The target is a cyanophycin synthase-like N-terminal domain-containing protein from Eggerthellaceae.

Target sequence: MLVLERIAVRADRISVLVRLAPGAPRRTDAALAARVVAAFPDLPRHACVNDRGSTFSAVMNDTPLPHLLEHLVISLMLRDDATPAHAVHVGTTEWLNEAEGLARVEVTYTDDLVALRALRDATAFLNDEGRE

Starting nanobody, numbered sequentially along the chain: EVQLVESGGGVVQPGGSLRLSCAASGSIFSIYLMAWYRQAPGKQRELVALIDSEGSITSADSVKGRFTISRVNAKDTVYLQMNSLRPEDTALYYCYMIDQVGGNLYDYWGQGTLVTVSS

Predicted structure:
């Protein structure tokens, strides 16, 4: 289970503090990644700065769960009808306190309500999948 | 169920002031984010001002210096002090809040309060 402890809406981005519950997985695994790709087939192709490659596919089977949230929010914003066809969203994820399961996720947006809806739906998706 | 109750709208002359208020009632767990949006005829709904649970404020450039959002004493209540009103501020003003329950977000809209700035 993950909880958003803060949502800050800035002029060009959202910034969220994500808390993972003590019993929640900290990282993705191959089973979760497969289920997520079935619902979000664009995820493997997202550009992503990482130490294994240039796209999310390089790390998606073993990456921090808040990092997956970042990419889910981007995917949901890109599929929204109000988003311009050539929109580019930039996201970052960092642990603030890994031992306590606290991370910051930031994503740029073109429409603040689209970003808030994407955040709601991405959070619900991950919390539902985490019930296994 | 949760209801947002807005008040304070009305007709005012240019240069005037209004104070909007919005209170949440019902089964509230943890109101996380409070905001005002507005929609003028023929336009899309736009953010006016937002205040998060830490008290950080984001405002539209068109209202900076004139409108002030605040949360005071009651955690379930948000205000918008609107000063130096202009005809282009005429719109239906909506209260918006996010509640978080069991890790999931629930958002709520008020029905809107009309602000008309005209002579």
């Amino acid at each position: 289970m993950l909880v958003l402890e803060r949502i800050a809406v800035r002029a060009d981005r959202i910034s969220v503090l994500v808390r993972l519950a003590p019993g929640a997985p900290r990282r993705t695994d191959a089973a979760l990644a497969a289920r997520v790709v079935a619902a979000f087939p664009d995820l493997p192709r997202h550009a992503c700065v990482n130490d294994r490659g240039s796209t999310f596919s390089a790390v998606m089977n073993d990456t921090p769960l808040p990092h997956l949230l970042e990419h889910l929010v981007i995917s949901l914003m890109l599929r929204d009808d109000a988003t311009p066809a050539h929109a580019v969203h930039v996201g970052t994820t960092e642990w603030l306190n890994e031992a306590e399961g606290l991370a910051r996720v930031e994503v740029t947006y073109t429409d603040d309500l689209v970003a808030l809806r994407a955040l709601r739906d991405a959070t619900a998706f991950l919390n539902d999948e985490g019930r296994e | 169920e949760v209801q947002l109750v807005e008040s304070g709208g009305g007709v005012v002359q240019p240069g005037g002031s209004l104070r909007l208020s919005c209170a949440a009632s019902g089964s509230i767990f943890s109101i996380y984010l409070m905001a005002w949006y507005r929609q003028a005829p023929g336009k899309q709904r736009e953010l006016v001002a937002l205040i998060d649970s830490e008290g950080s404020i984001t405002s539209a450039d068109s209202v900076k210096g004139r409108f002030t959002i605040s949360r005071v004493n009651a955690k379930d209540t948000v205000y918008l002090q609107m000063n130096s009103l202009r005809p282009e501020d005429t719109a239906l003003y909506y209260c918006y809040m996010i509640d978080q329950v069991g890790g999931n977000l629930y958002d709520y809209w008020g029905q809107g309060t009309l602000v008309t700035v005209s002579s």

All structures and changes in binding reported here are computed, and none has been measured.

The first trial makes two replacements in the binder, D52→A in CDR2 and D107→G in CDR3. These aspartates form salt bridges with the target's R6 and R120, respectively. With both replaced, predicted binding comes out far weaker than for the starting design, which remains the template. The variant cannot be placed reliably on the target. Losing the charge pairs is a plausible cause, although their separate contributions are unresolved.

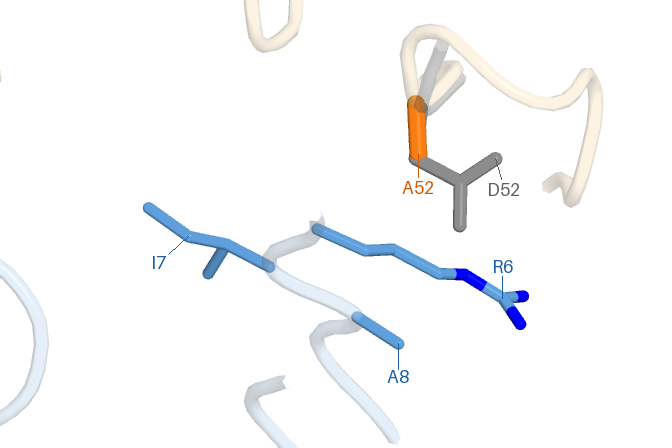
D52→A laid onto the template's pose near target R6, I7 and A8, with the old side chain gray, the new one orange and target residues blue. Throughout, dashed lines are the polar contacts of just the one model drawn; the discussion ignores those that don't recur across predictions.

The second trial introduces L33→I in CDR1, where the leucine packs against target I7. The calculation points to a probable gain in affinity, and the variant becomes the template. Isoleucine touches the same residue, so the contacts alone do not explain the gain; its branching nearer the backbone may fit this hydrophobic spot better.

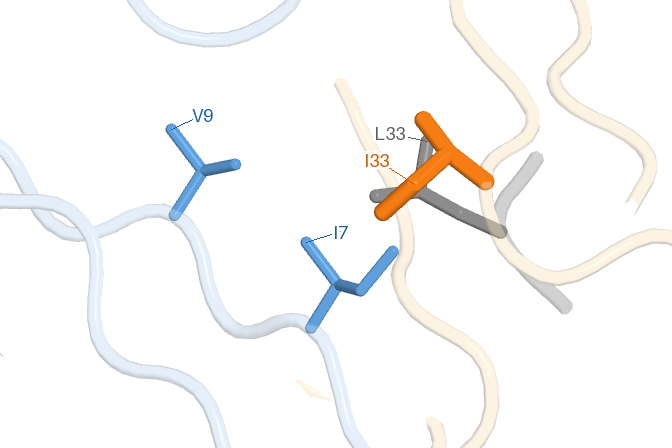
L33→I beside target I7 and V9.

Next, D107→Y replaces the binder's salt-bridge partner for target R120. According to the model, this likely diminishes binding greatly, and it is discarded. The tyrosine lies against target R117 and R120, while binder Y96 gains contact with target L116 and binder L47 loses contact with target D112. A neutral ring appears to be a poor substitute for a negative charge beside these arginines.

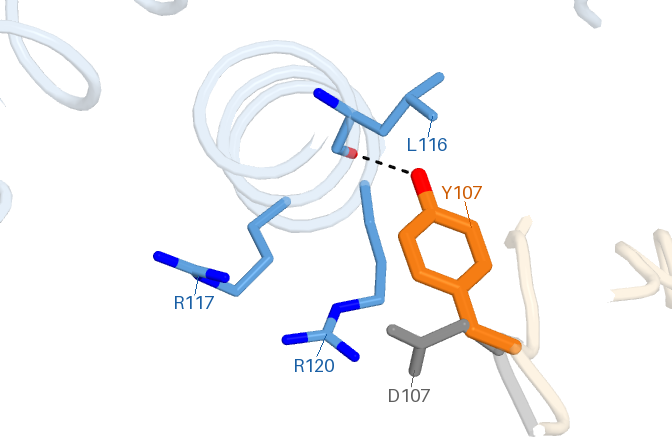
D107→Y with target L116, R117 and R120.

The fourth trial combines I33→M with G102→I in CDR3. The binder's I33 rests on target I7, and its G102 only grazes target M1 and N127. The pair is likely a major setback, and the template stands. No dependable pose emerges. Methionine may fit less well than isoleucine, or a bulky residue may distort the loop at position 102, but the trial cannot separate these possibilities.

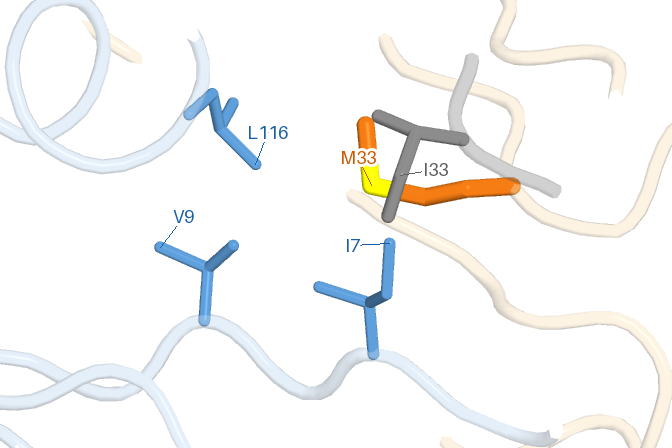
I33→M with target I7, V9 and L116.

The fifth trial pairs E54→Y in CDR2 with G102→S. The glutamate packs against target R6 and forms a salt bridge with it, whereas the glycine is marginal to the interface. The variant's computed affinity increases relative to the template, and both replacements are carried forward. Y54 keeps the packing on R6 without the salt bridge, S102 brushes target N127, and binder Y96 gains contact with target L116. An aromatic ring can lie favorably along an arginine, which may contribute, but neither replacement can be credited alone.

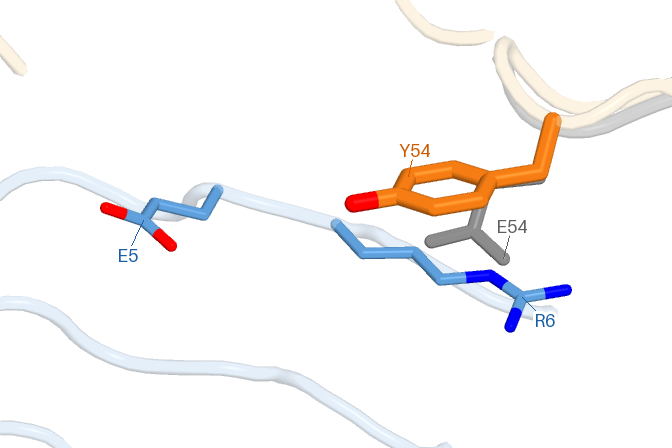
E54→Y next to target E5 and R6.

In the sixth trial, D52→S alters the binder's remaining salt-bridge partner for target R6. With serine here, predicted binding is far weaker than for the template, which is retained. S52 makes no lasting contact with the target, although binder Y32 gains a hydrogen bond to the backbone of target E5. A short, neutral hydroxyl side chain presumably cannot hold the arginine as a carboxylate does.

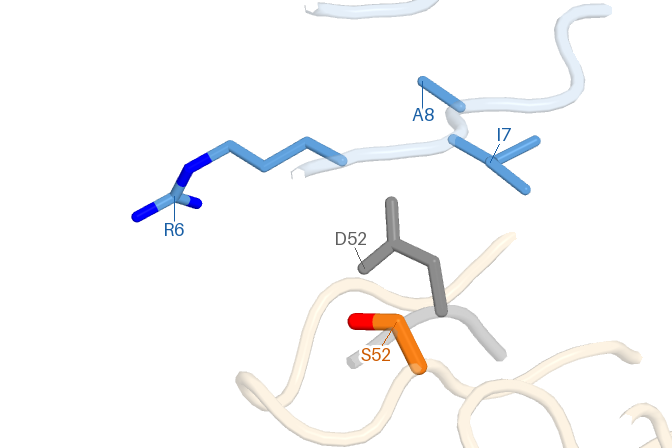
D52→S near target R6, I7 and A8.

The seventh trial makes Y32→P in CDR1 together with S102→D. The tyrosine lies on target E5 and I7, and the serine only just reaches target N127. The modelled result suggests a large loss in affinity, so neither is kept. Both new residues lack persistent target contacts, and binder Y96 loses its contact with target L116. Proline may remove useful packing and constrain CDR1, though the added charge at position 102 could also matter.

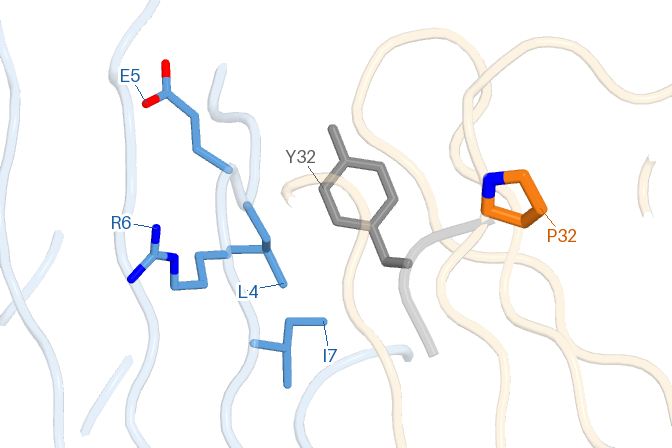
Y32→P alongside target L4, E5, R6 and I7.

The eighth trial applies D52→S again, now with I98→N in CDR3. The aspartate pairs with target R6, and the isoleucine packs on target L116. The model indicates that the combination likely weakens binding severely, and the template is unchanged. The predicted pose is unreliable. A polar amide would be expected to suit leucine poorly, but D52→S is already very costly alone, leaving the effect of I98→N unknown.

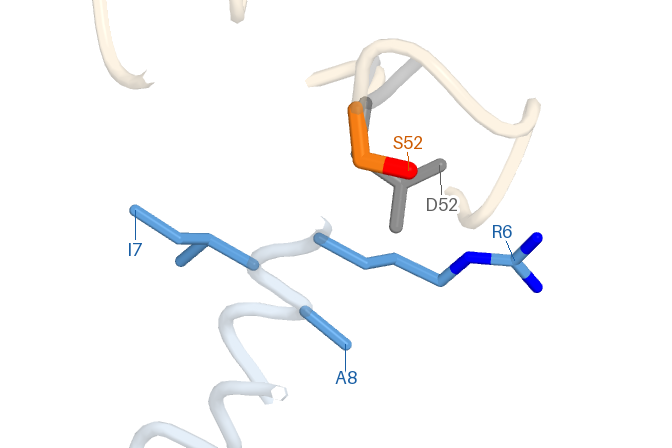
D52→S, made together with I98→N, near target R6, I7 and A8.

The ninth trial tests Y32→L alone, replacing the binder's ring that rests on target E5 and I7. This is likely an improvement, and the variant becomes the template. L32 retains only the contact with I7, and binder L105 ceases to touch that residue. Since the contacts shrink, their extent cannot explain the gain; an aliphatic side chain may simply match I7 better.

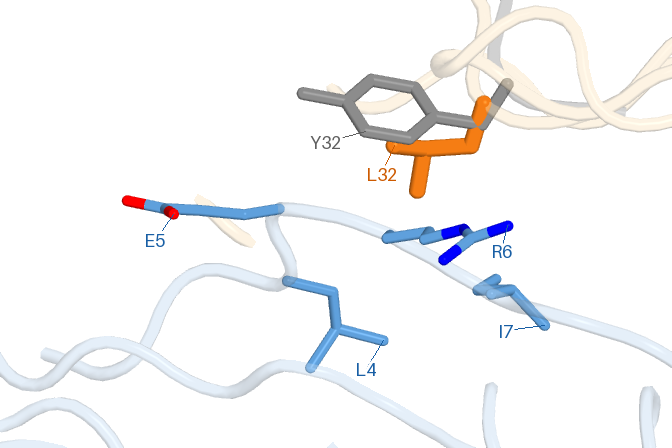
Y32→L alongside target L4, E5, R6 and I7.

The tenth trial, L32→F, exchanges this leucine on target I7 for an aromatic residue. Predicted affinity decreases relative to the template, and leucine stays. Phenylalanine spreads across target L4, E5, R6 and I7, yet the broader contact brings no benefit. Both rings fare worse than leucine, which suggests that shape matters more here than area covered.

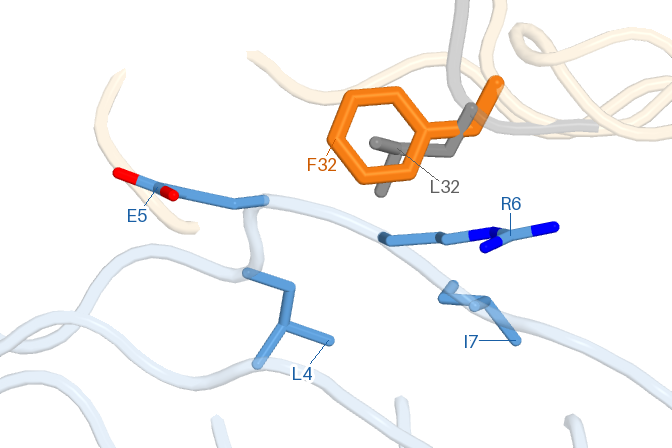
L32→F with target L4, E5, R6 and I7.

The eleventh trial combines L32→V with Y96→T at the base of CDR3. In the template, these binder residues pack on target I7 and L113, respectively. With both shortened, modelled binding comes out far weaker, and the variant is set aside. It has no well-defined position on the target. Either side chain may now be too short to reach its hydrophobic partner.

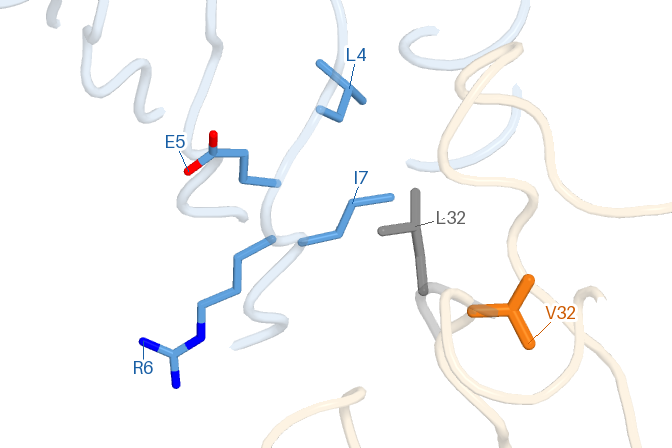
L32→V laid onto the template's pose by target L4, E5, R6 and I7.

The twelfth trial makes S102→G and N104→L in CDR3. The serine lightly touches target M1, and the asparagine skims target T123, A124 and N127. The prediction is that there is probably no real difference, and the template is kept. G102 still grazes M1 and L104 packs on A124, while binder I33 and Q100 gain contacts with target L116 and V3, respectively. The two replaced positions seem peripheral, although opposing effects could cancel.

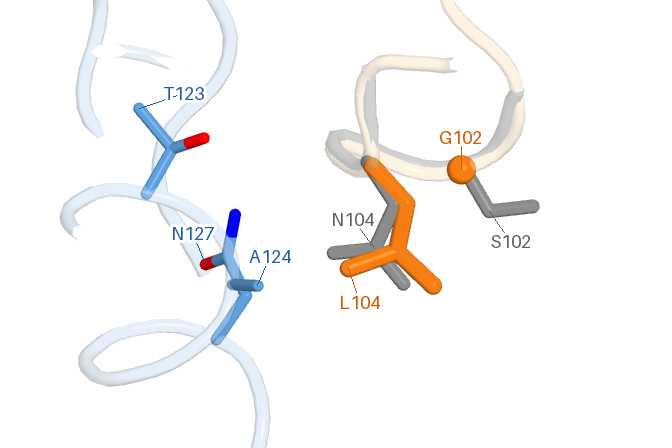
N104→L and S102→G with target T123, A124 and N127.

The thirteenth trial, D52→G, removes the binder side chain that pairs with target R6. By the model's account, this likely diminishes binding, so aspartate is retained. Glycine makes only a faint contact with target I7, and the missing salt bridge is again the probable cause.

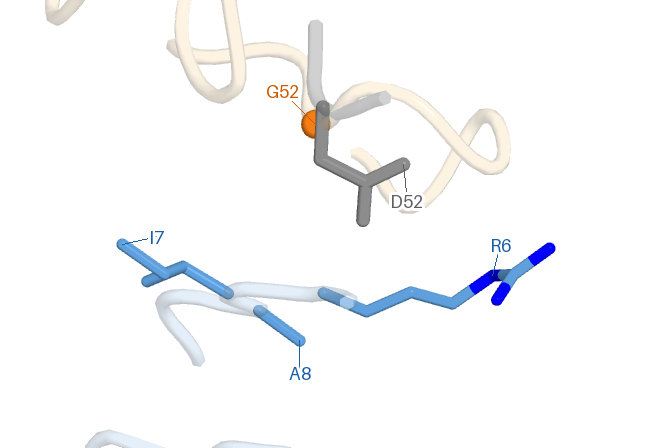
D52→G near target R6, I7 and A8.

The fourteenth trial, D52→I, puts a hydrophobic residue in place of the same charge partner for target R6. It is likely a setback, and the template holds. Isoleucine packs against R6 but offers no charge. Serine, glycine and isoleucine all fall short on their own, which points to the carboxylate as the feature that matters.

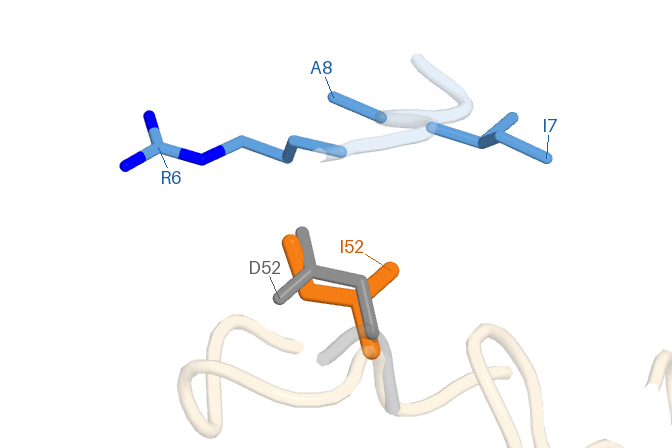
D52→I near target R6, I7 and A8.

The fifteenth trial introduces Y54→H, where the binder's tyrosine now packs on target R6 and L17. The variant's computed affinity roughly matches that of the template, and tyrosine stays. Histidine keeps the contact with R6 but not with L17, suggesting that a smaller ring suffices and that L17 adds little.

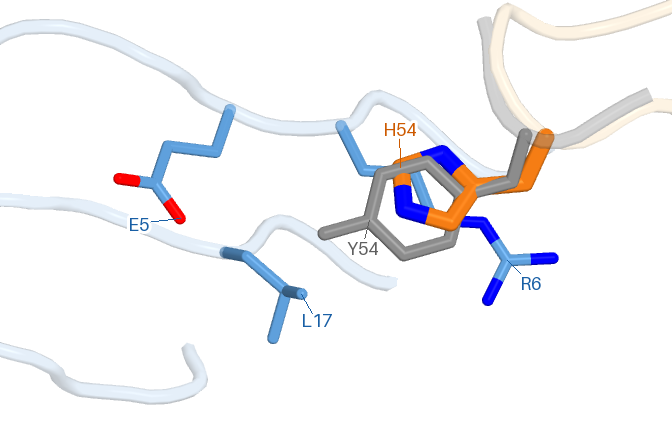
Y54→H with target E5, R6 and L17.

The sixteenth trial makes L105→M in CDR3, where the leucine sits against target L4, L119 and R120. With methionine, predicted binding is about equal to that of the template, which is not replaced. M105 preserves those contacts and adds target I7, while binder I33 gains target L116. This largely hydrophobic site appears to accept either side chain.

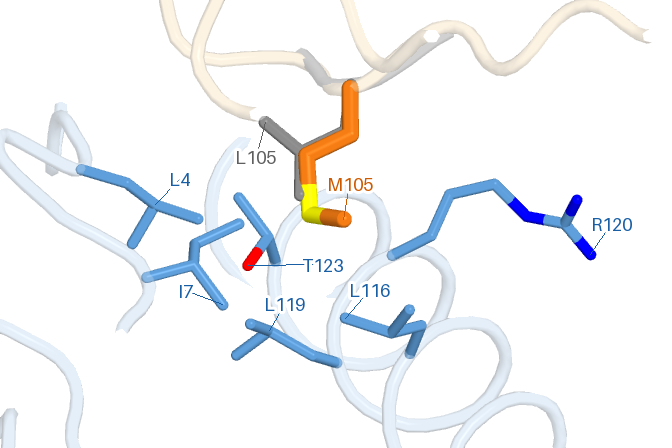
L105→M among target L4, I7, L116, L119, R120 and T123.

The best design overall is the template established in the ninth trial, carrying Y32→L, L33→I, E54→Y and G102→S. It is predicted to bind far better than the starting nanobody, and its interface is modelled with confidence.

Final sequence: EVQLVESGGGVVQPGGSLRLSCAASGSIFSILIMAWYRQAPGKQRELVALIDSYGSITSADSVKGRFTISRVNAKDTVYLQMNSLRPEDTALYYCYMIDQVSGNLYDYWGQGTLVTVSS

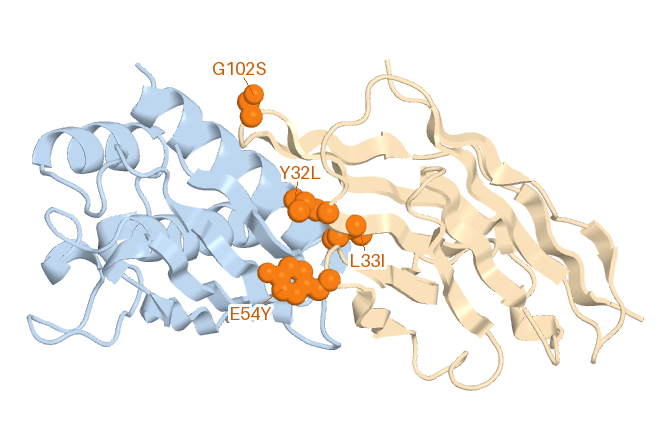
The final complex, with the target pale blue, the binder pale orange and the side chains that differ from the start as orange spheres.

Against this target, the predictions favor a binder that meets two arginines with negative charges and covers the hydrophobic surface between them. Binder D52 should pair with target R6, and binder D107 with target R120. Target I7 is best served by leucine at binder position 32 and isoleucine at 33. Tyrosine and histidine do about equally well at position 54, as do leucine and methionine at 105, while 102 and 104 seem to tolerate some variation.

The modelled interface also includes packing of binder Y96 and W109 on target L113, binder I98 on target L116, and binder L50 on target V9. Hydrogen bonds link binder Y37 to target D112, binder T58 and Q100 to the backbone of target V9 and L4, and the backbone of binder G103 to target N127. None of these binder residues is tested in isolation. The predictions argue against neutralizing D52 or D107, placing an aromatic ring at position 32, or shortening L32 and Y96 together, and they do not reward additional contact for its own sake.